# Nanobody mutations against a Mucorales DUF336 protein

The target is a DUF336-domain-containing protein from Mucorales fungi, possibly one domain of a longer chain. Its site for the binder, a 124-residue nanobody, combines helical and loop residues.

Target sequence: MAVQEAQKLLEKIEEQEQRLQFDTFSSQDALEIGQLILKHVQNDHGNRPVAIDITANGMCVFRFAMDGTSPDNEAWIKRKSNTVNRFRHSSYWMGNSLIVKGRTLEQGSFISEYDYATHGGSFPLHVKNVGMIGTITVTGLKQWEDHGVIVASLEEYLTSK

Starting nanobody: QVQLVESGGGLVQTGDSLRLSCAASGRTYSLYAMGWFRQAPGKERELVAAILFETGSEYYADFAKGRFTISRDNAKNMLYLRMSSLKPEDTAVYYCAASDREDIELSPSGFDYWGQGTQVTVSS

Numbering is sequential along each chain, without an antibody scheme. The site includes the target's N-terminal stretch from Met1 to Lys12, the segment from Asp44 to Arg48, Tyr92, and Lys142 to Glu145.

All structures and binding effects here are computed from a model of the interface, and none is measured. Mutations are always in the binder, and each mutant is compared with its parent, the best design up to that point.

1. Tyr32 to Arg and Asp112 to Asn. In CDR1, Tyr32 rests against target Lys142 and Trp144, while Asp112 in CDR3 has no lasting contact. The pair is predicted to favor binding and becomes the parent. Arg32 keeps Trp144 and the binder shifts, bringing Tyr29 to target His45, Thr55 to Lys8, and the Glu54 backbone into a hydrogen bond with Lys12. Asn112 makes no steady contact. The new seating may explain the gain, but this mutant cannot apportion the credit.

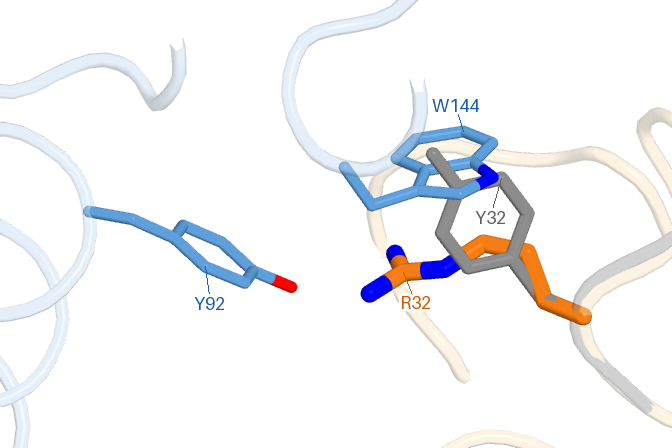
Tyr32 to Arg near target Tyr92 and Trp144, with the old binder overlaid on the new pose, the old side chain gray, the new one orange and target residues blue. Throughout, dashed lines are the polar contacts of just the one model drawn; the text goes by what most predictions agree on, which may be fewer bonds.

2. Tyr29 to Leu and Glu54 to Asn. Tyr29 lies along target Asp44, His45, Gly46 and Arg48. In CDR2, Glu54 touches target Leu9, Tyr92 and Trp144, and hydrogen-bonds to Tyr92 and, through its backbone, Lys12. With these mutations, the complex is expected to form far less readily, and no reliable pose emerges. Losing the broad ring or shortening and neutralizing the acid could each be responsible.

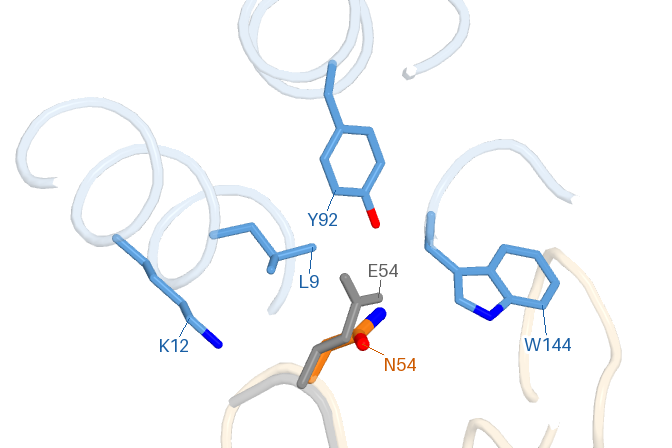
Glu54 to Asn, overlaid on the parent's pose, with target Leu9, Lys12, Tyr92 and Trp144.

3. Thr55 to Ser and Glu102 to Ala. Thr55 in CDR2 hydrogen-bonds to target Glu5 and sits against Lys8 and Leu9. Glu102 in CDR3 hydrogen-bonds to target Gln143 and leans on Trp144. In predicted binding, this variant is severely impaired, and its placement is uncertain. Serine keeps the hydroxyl but lacks the methyl, and alanine cannot make the side-chain hydrogen bond, so both sites may suffer.

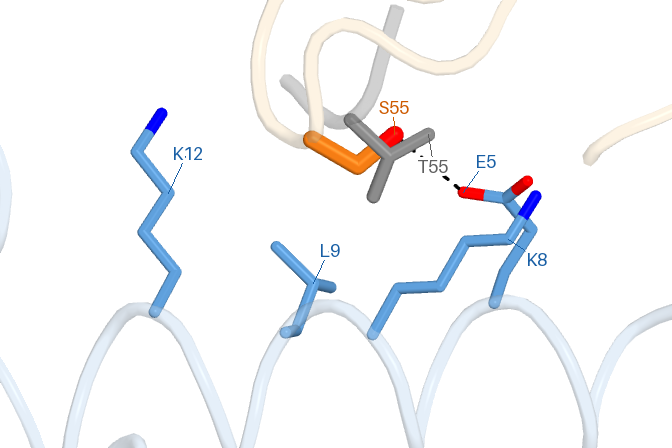
Thr55 to Ser with target Glu5, Lys8, Leu9 and Lys12.

4. Leu52 to Ile. This CDR2 leucine packs against target Glu5. The mutation favors modelled binding and is carried forward. Ile52 touches the same residue, so the contacts do not explain the gain. Branching closer to the backbone may steady the start of the loop.

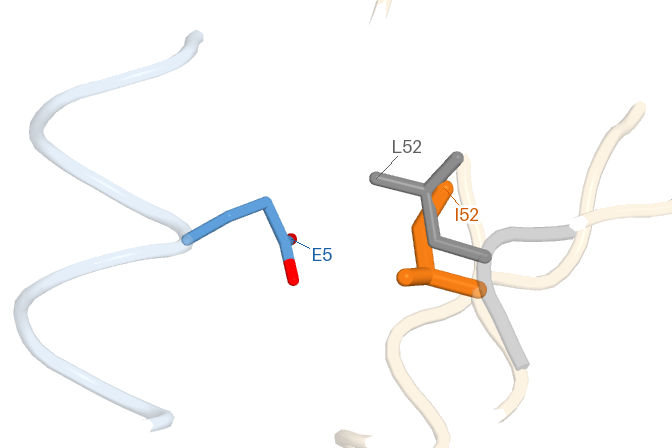
Leu52 to Ile beside target Glu5.

5. Ser57 to Val. The CDR2 serine hydrogen-bonds to target Glu5 and Lys8. With valine here, the complex is predicted to form much less readily, and the binder finds no dependable position. A hydroxyl can both donate to an acid and accept from a lysine. Valine does neither, and probably crowds two charged groups with nonpolar bulk.

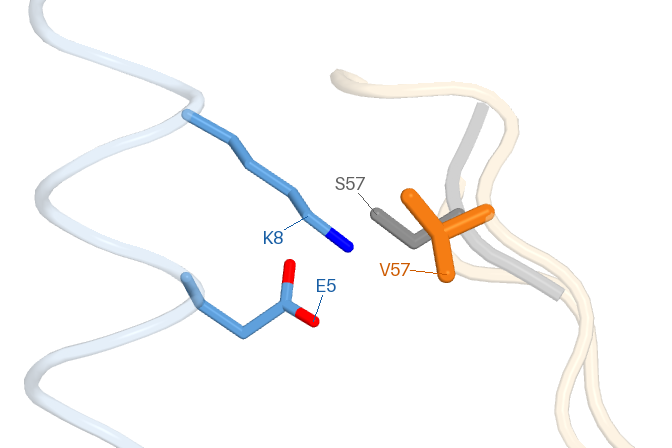
Ser57 to Val beside target Glu5 and Lys8.

6. Tyr29 to Trp and Tyr59 to Trp. Tyr29 covers target His45, Gly46 and Arg48, while Tyr59 in CDR2 touches Met1 and Glu5 and hydrogen-bonds to the latter. Computed binding is essentially unchanged, and the parent stays. Both tryptophans keep these contacts, and Trp59 also reaches target Gln4. Both sites seem to accept a larger ring, with the indole NH at 59 likely replacing the hydroxyl as donor.

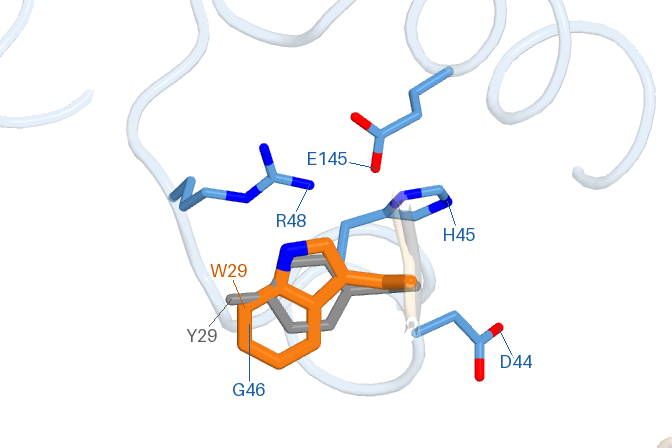
Tyr29 to Trp with target Asp44, His45, Gly46, Arg48 and Glu145.

7. Glu54 to Asn and Glu102 to Ser. Both glutamates touch target Trp144, with Glu54 hydrogen-bonded to Tyr92 and Glu102 to Gln143. The pair is predicted to disfavor binding strongly, and the model cannot place the binder with confidence. The shorter, neutral replacements may fall short of their partners, though their separate costs are unknown.

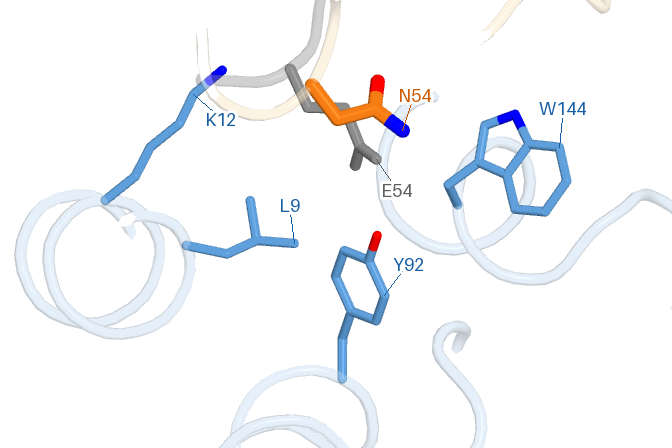
Glu54 to Asn, overlaid on the parent's pose, with target Leu9, Lys12, Tyr92 and Trp144.

8. Arg32 to Phe and Glu102 to Ser. Both original residues lie against target Trp144, and Glu102 also bonds to Gln143. If the binder takes both mutations, its complex is expected to form far less readily. Phe32 and Ser102 still touch Trp144, but the Gln143 bond disappears. Binder Ser30 loses its hydrogen bonds to target Trp144 and Glu145, and Glu54 comes off Trp144. Simply touching the tryptophan appears insufficient to hold the surrounding network.

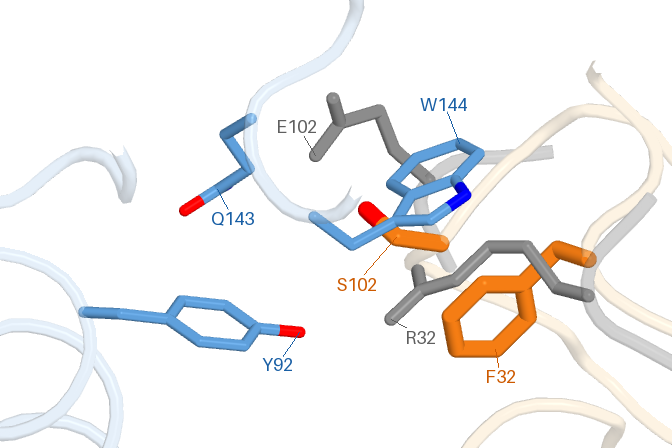
Arg32 to Phe and Glu102 to Ser with target Tyr92, Gln143 and Trp144.

9. Asp100 to Leu and Glu102 to Ala. Asp100 in CDR3 only grazes target Trp144, whereas Glu102 rests on it and bonds to Gln143. The variant's predicted binding is badly impaired, with no trustworthy pose. Losing the Gln143 bond is a plausible cause, but removing two charges could also reshape CDR3.

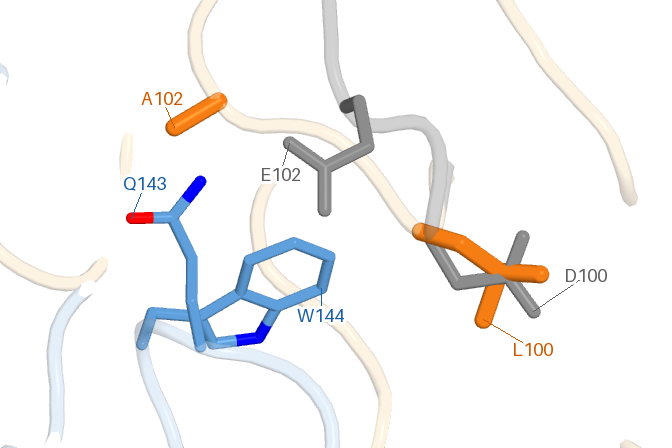
Asp100 to Leu and Glu102 to Ala, overlaid on the parent's pose, with target Gln143 and Trp144.

10. Arg32 to Ser and Glu54 to Leu. Arg32 contacts target Trp144, and Glu54 spans Leu9, Lys12, Tyr92 and Trp144. Together the mutations heavily disfavor modelled binding and leave the pose unresolved. Serine probably covers little of the tryptophan, and leucine has no polar tip to accept a hydrogen bond from Tyr92.

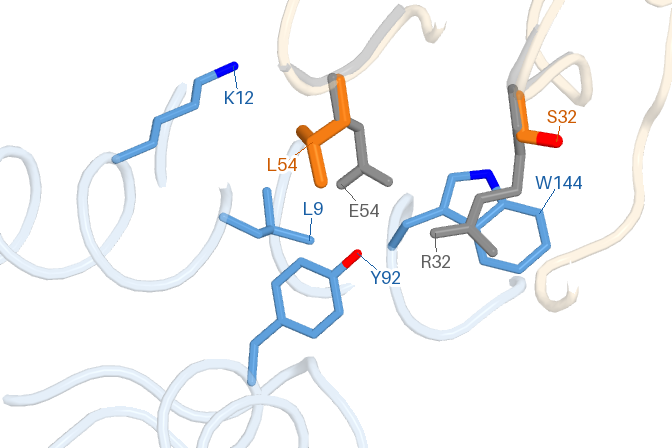
Arg32 to Ser and Glu54 to Leu, overlaid on the parent's pose, with target Leu9, Lys12, Tyr92 and Trp144.

11. Arg32 to Tyr. This restores the starting residue where arginine lies against target Trp144. The complex is predicted to form much less readily. Tyr32 touches target Lys142 as well as Trp144, but binder Tyr29 leaves His45 and Gly46, and Ser30 loses its hydrogen bond to Arg48. This single mutation shows that arginine matters in this parent, probably by letting CDR1 settle against the target loop.

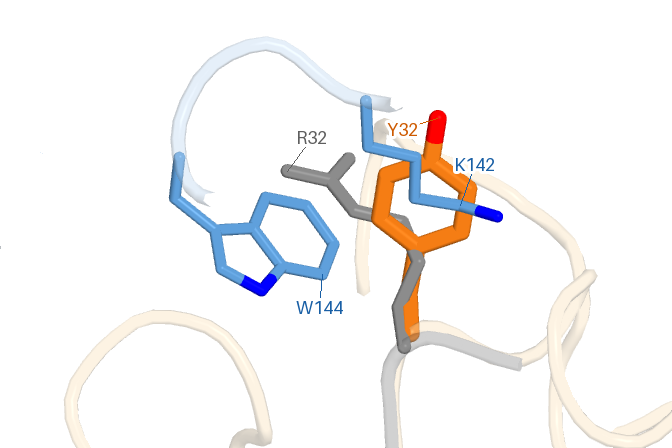
Arg32 to Tyr with target Lys142 and Trp144, the old binder overlaid on the new pose.

12. Tyr29 to Gly and Ser57 to Leu. Tyr29 lies on target His45, Gly46 and Arg48, and Ser57 bonds to Glu5 and Lys8. Computed binding is greatly impaired, and no convincing arrangement is found. Leucine lacks the hydroxyl, as valine did, which may be enough to explain the loss. Glycine also removes the ring from CDR1.

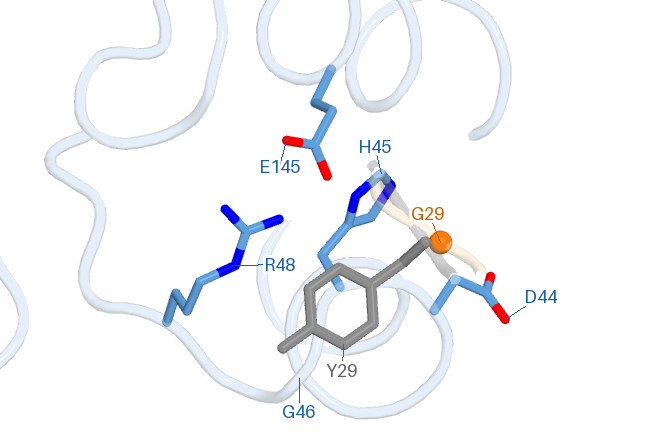
Tyr29 to Gly, overlaid on the parent's pose, with target Asp44, His45, Gly46, Arg48 and Glu145.

13. Ser30 to Glu. This CDR1 serine hydrogen-bonds to target Arg48 and Glu145, and through its backbone to Trp144. The mutation is predicted to disfavor binding. Glu30 packs against Arg48 and forms a salt bridge with it, but the other two bonds are gone. One ion pair apparently does not repay that loss, and the new acid may repel Glu145.

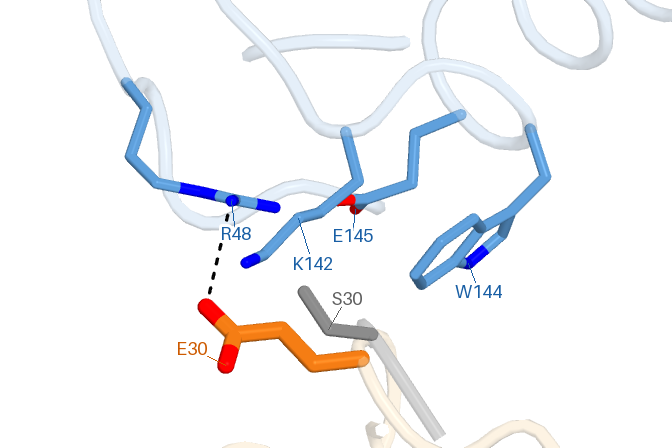
Ser30 to Glu with target Arg48, Lys142, Trp144 and Glu145.

14. Arg32 to Tyr and Gly56 to Glu. Arg32 rests on target Trp144, while Gly56 in CDR2 has no consistent contact. With both mutations, the complex is expected to form less readily. The binder shifts and Tyr32 adds target Lys142, while Tyr29 and Ser30 lose the same contacts as in mutant 11. The penalty is smaller than for Tyr32 alone, which the contacts do not explain, since Glu56 finds no steady partner.

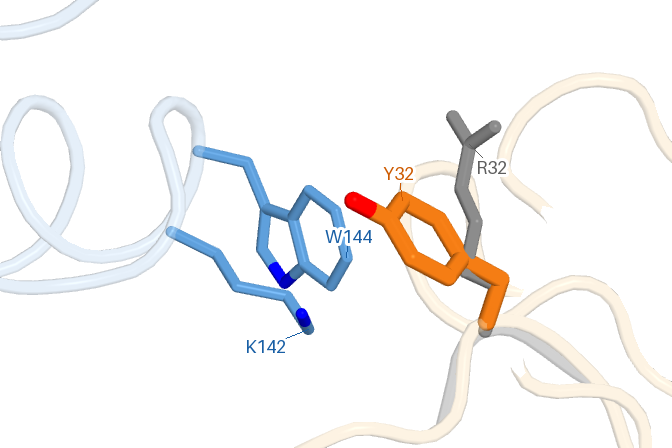
Arg32 to Tyr with target Lys142 and Trp144, the old binder overlaid on the new pose.

15. Ala33 to Ser and Ser99 to Gly. Neither Ala33 in CDR1 nor Ser99 in CDR3 makes lasting contact with the target. In predicted binding, the variant is improved, and it becomes the parent. The new residues also stay clear of the target. One or both may help indirectly, by adjusting how the loops sit.

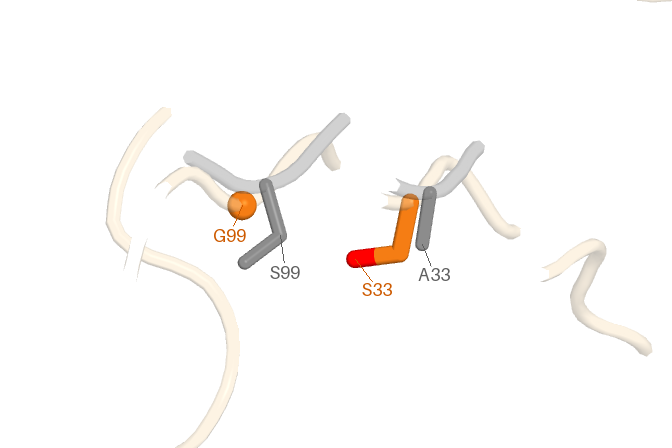
Ala33 to Ser and Ser99 to Gly, with no target residue near enough to draw.

16. Thr55 to Ala and Asp100 to Glu. Thr55 bonds to target Glu5 and touches Lys8 and Leu9, while Asp100 brushes Lys142 and Trp144. The pair sharply disfavors modelled binding, and no credible pose results. Alanine gives up both the hydroxyl and some packing surface, a likely cost, although the longer acid at 100 may contribute.

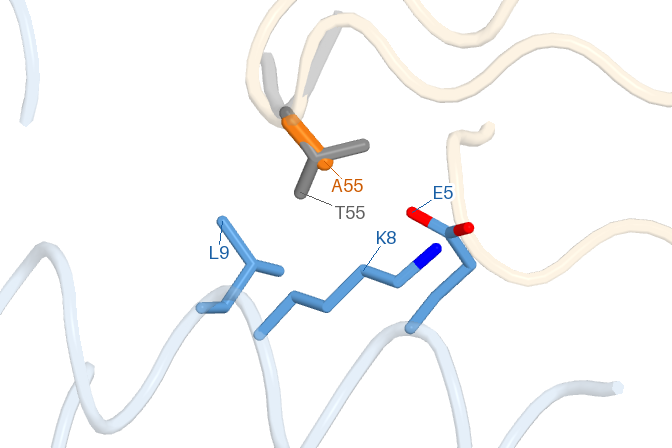
Thr55 to Ala, overlaid on the parent's pose, with target Glu5, Lys8 and Leu9.

17. Tyr29 to Trp and Glu54 to Gly. Tyr29 contacts target His45, Gly46 and Arg48, and Glu54 contacts Leu9, Lys12, Tyr92 and Trp144. The resulting complex is predicted to form far less readily, and its geometry is uncertain. Because Trp29 is tolerated in mutant 6, the missing Glu54 side chain is the likelier cause.

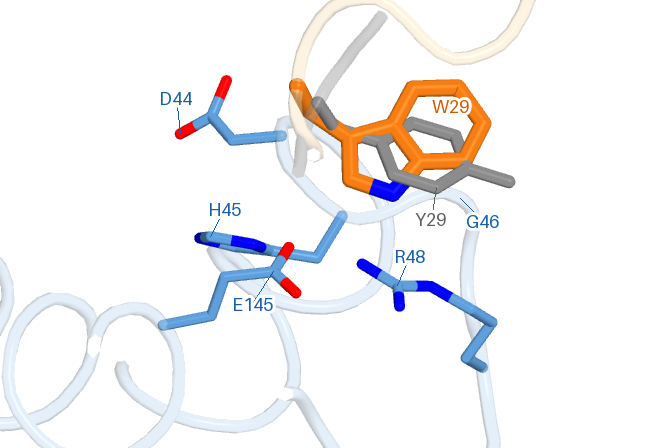
Tyr29 to Trp, overlaid on the parent's pose, with target Asp44, His45, Gly46, Arg48 and Glu145.

18. Glu102 to Arg. The glutamate hydrogen-bonds to target Gln143 and lies against Trp144. Computed binding is severely impaired, so the parent stays. Arg102 only skims those two residues, and binder Glu54 also loses Trp144. Together with the alanine and serine variants, this suggests that the position needs glutamate's reach and hydrogen-bond acceptor.

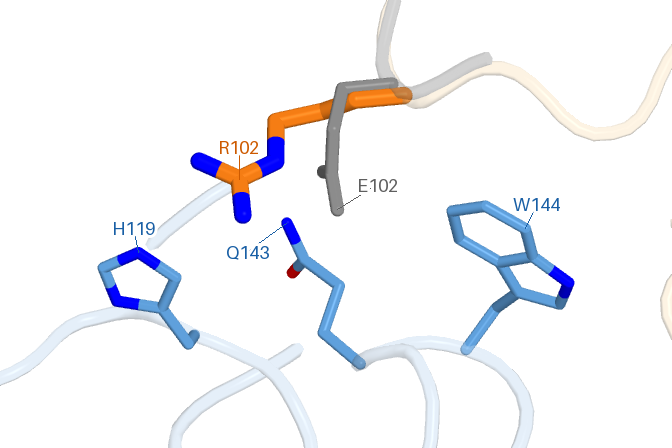
Glu102 to Arg with target His119, Gln143 and Trp144.

The best design overall is mutant 15, which carries Tyr32 to Arg, Ala33 to Ser, Leu52 to Ile, Ser99 to Gly and Asp112 to Asn. Its predicted binding is far better than the starting nanobody's, and its interface is modelled with confidence. Here Arg32 also hydrogen-bonds to target Tyr92.

Final nanobody: QVQLVESGGGLVQTGDSLRLSCAASGRTYSLRSMGWFRQAPGKERELVAAIIFETGSEYYADFAKGRFTISRDNAKNMLYLRMSSLKPEDTAVYYCAAGDREDIELSPSGFNYWGQGTQVTVSS

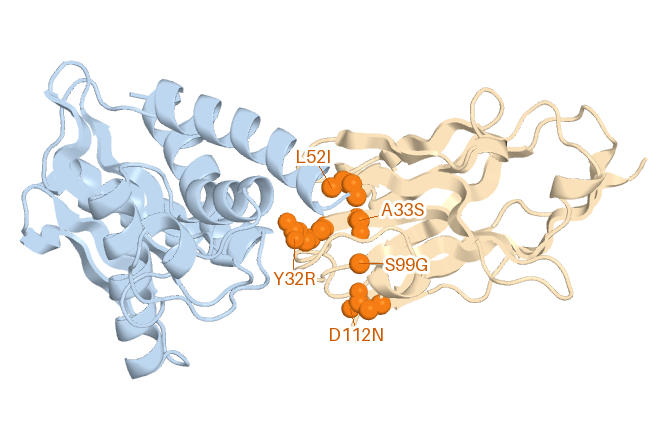
The final complex, with the target pale blue, the binder pale orange and side chains that differ from the start as orange spheres.

Around target Trp144, the predictions favor binder Arg32, Glu54 and Glu102, which combine packing on the ring with hydrogen bonds to Tyr92 or Gln143. Along the target's N-terminal stretch, they favor Ile52, small hydroxyl side chains in Thr55 and Ser57, and an aromatic donor at 59, with Leu106 resting on Met1. By the target's His45 to Arg48 loop, they favor an aromatic at binder position 29 and a compact Ser30 that bridges Arg48 and Glu145. The case for positions 29, 54, 55 and 59 rests on paired mutations only.

The predictions argue against hydrophobic residues at 57, aromatics at 32, glutamate at 30, and shortening or reversing the charge of the acid at 102. They also suggest leaving Glu54 and Thr55 alone. An added contact or salt bridge is not expected to help when it costs the neighboring hydrogen bonds.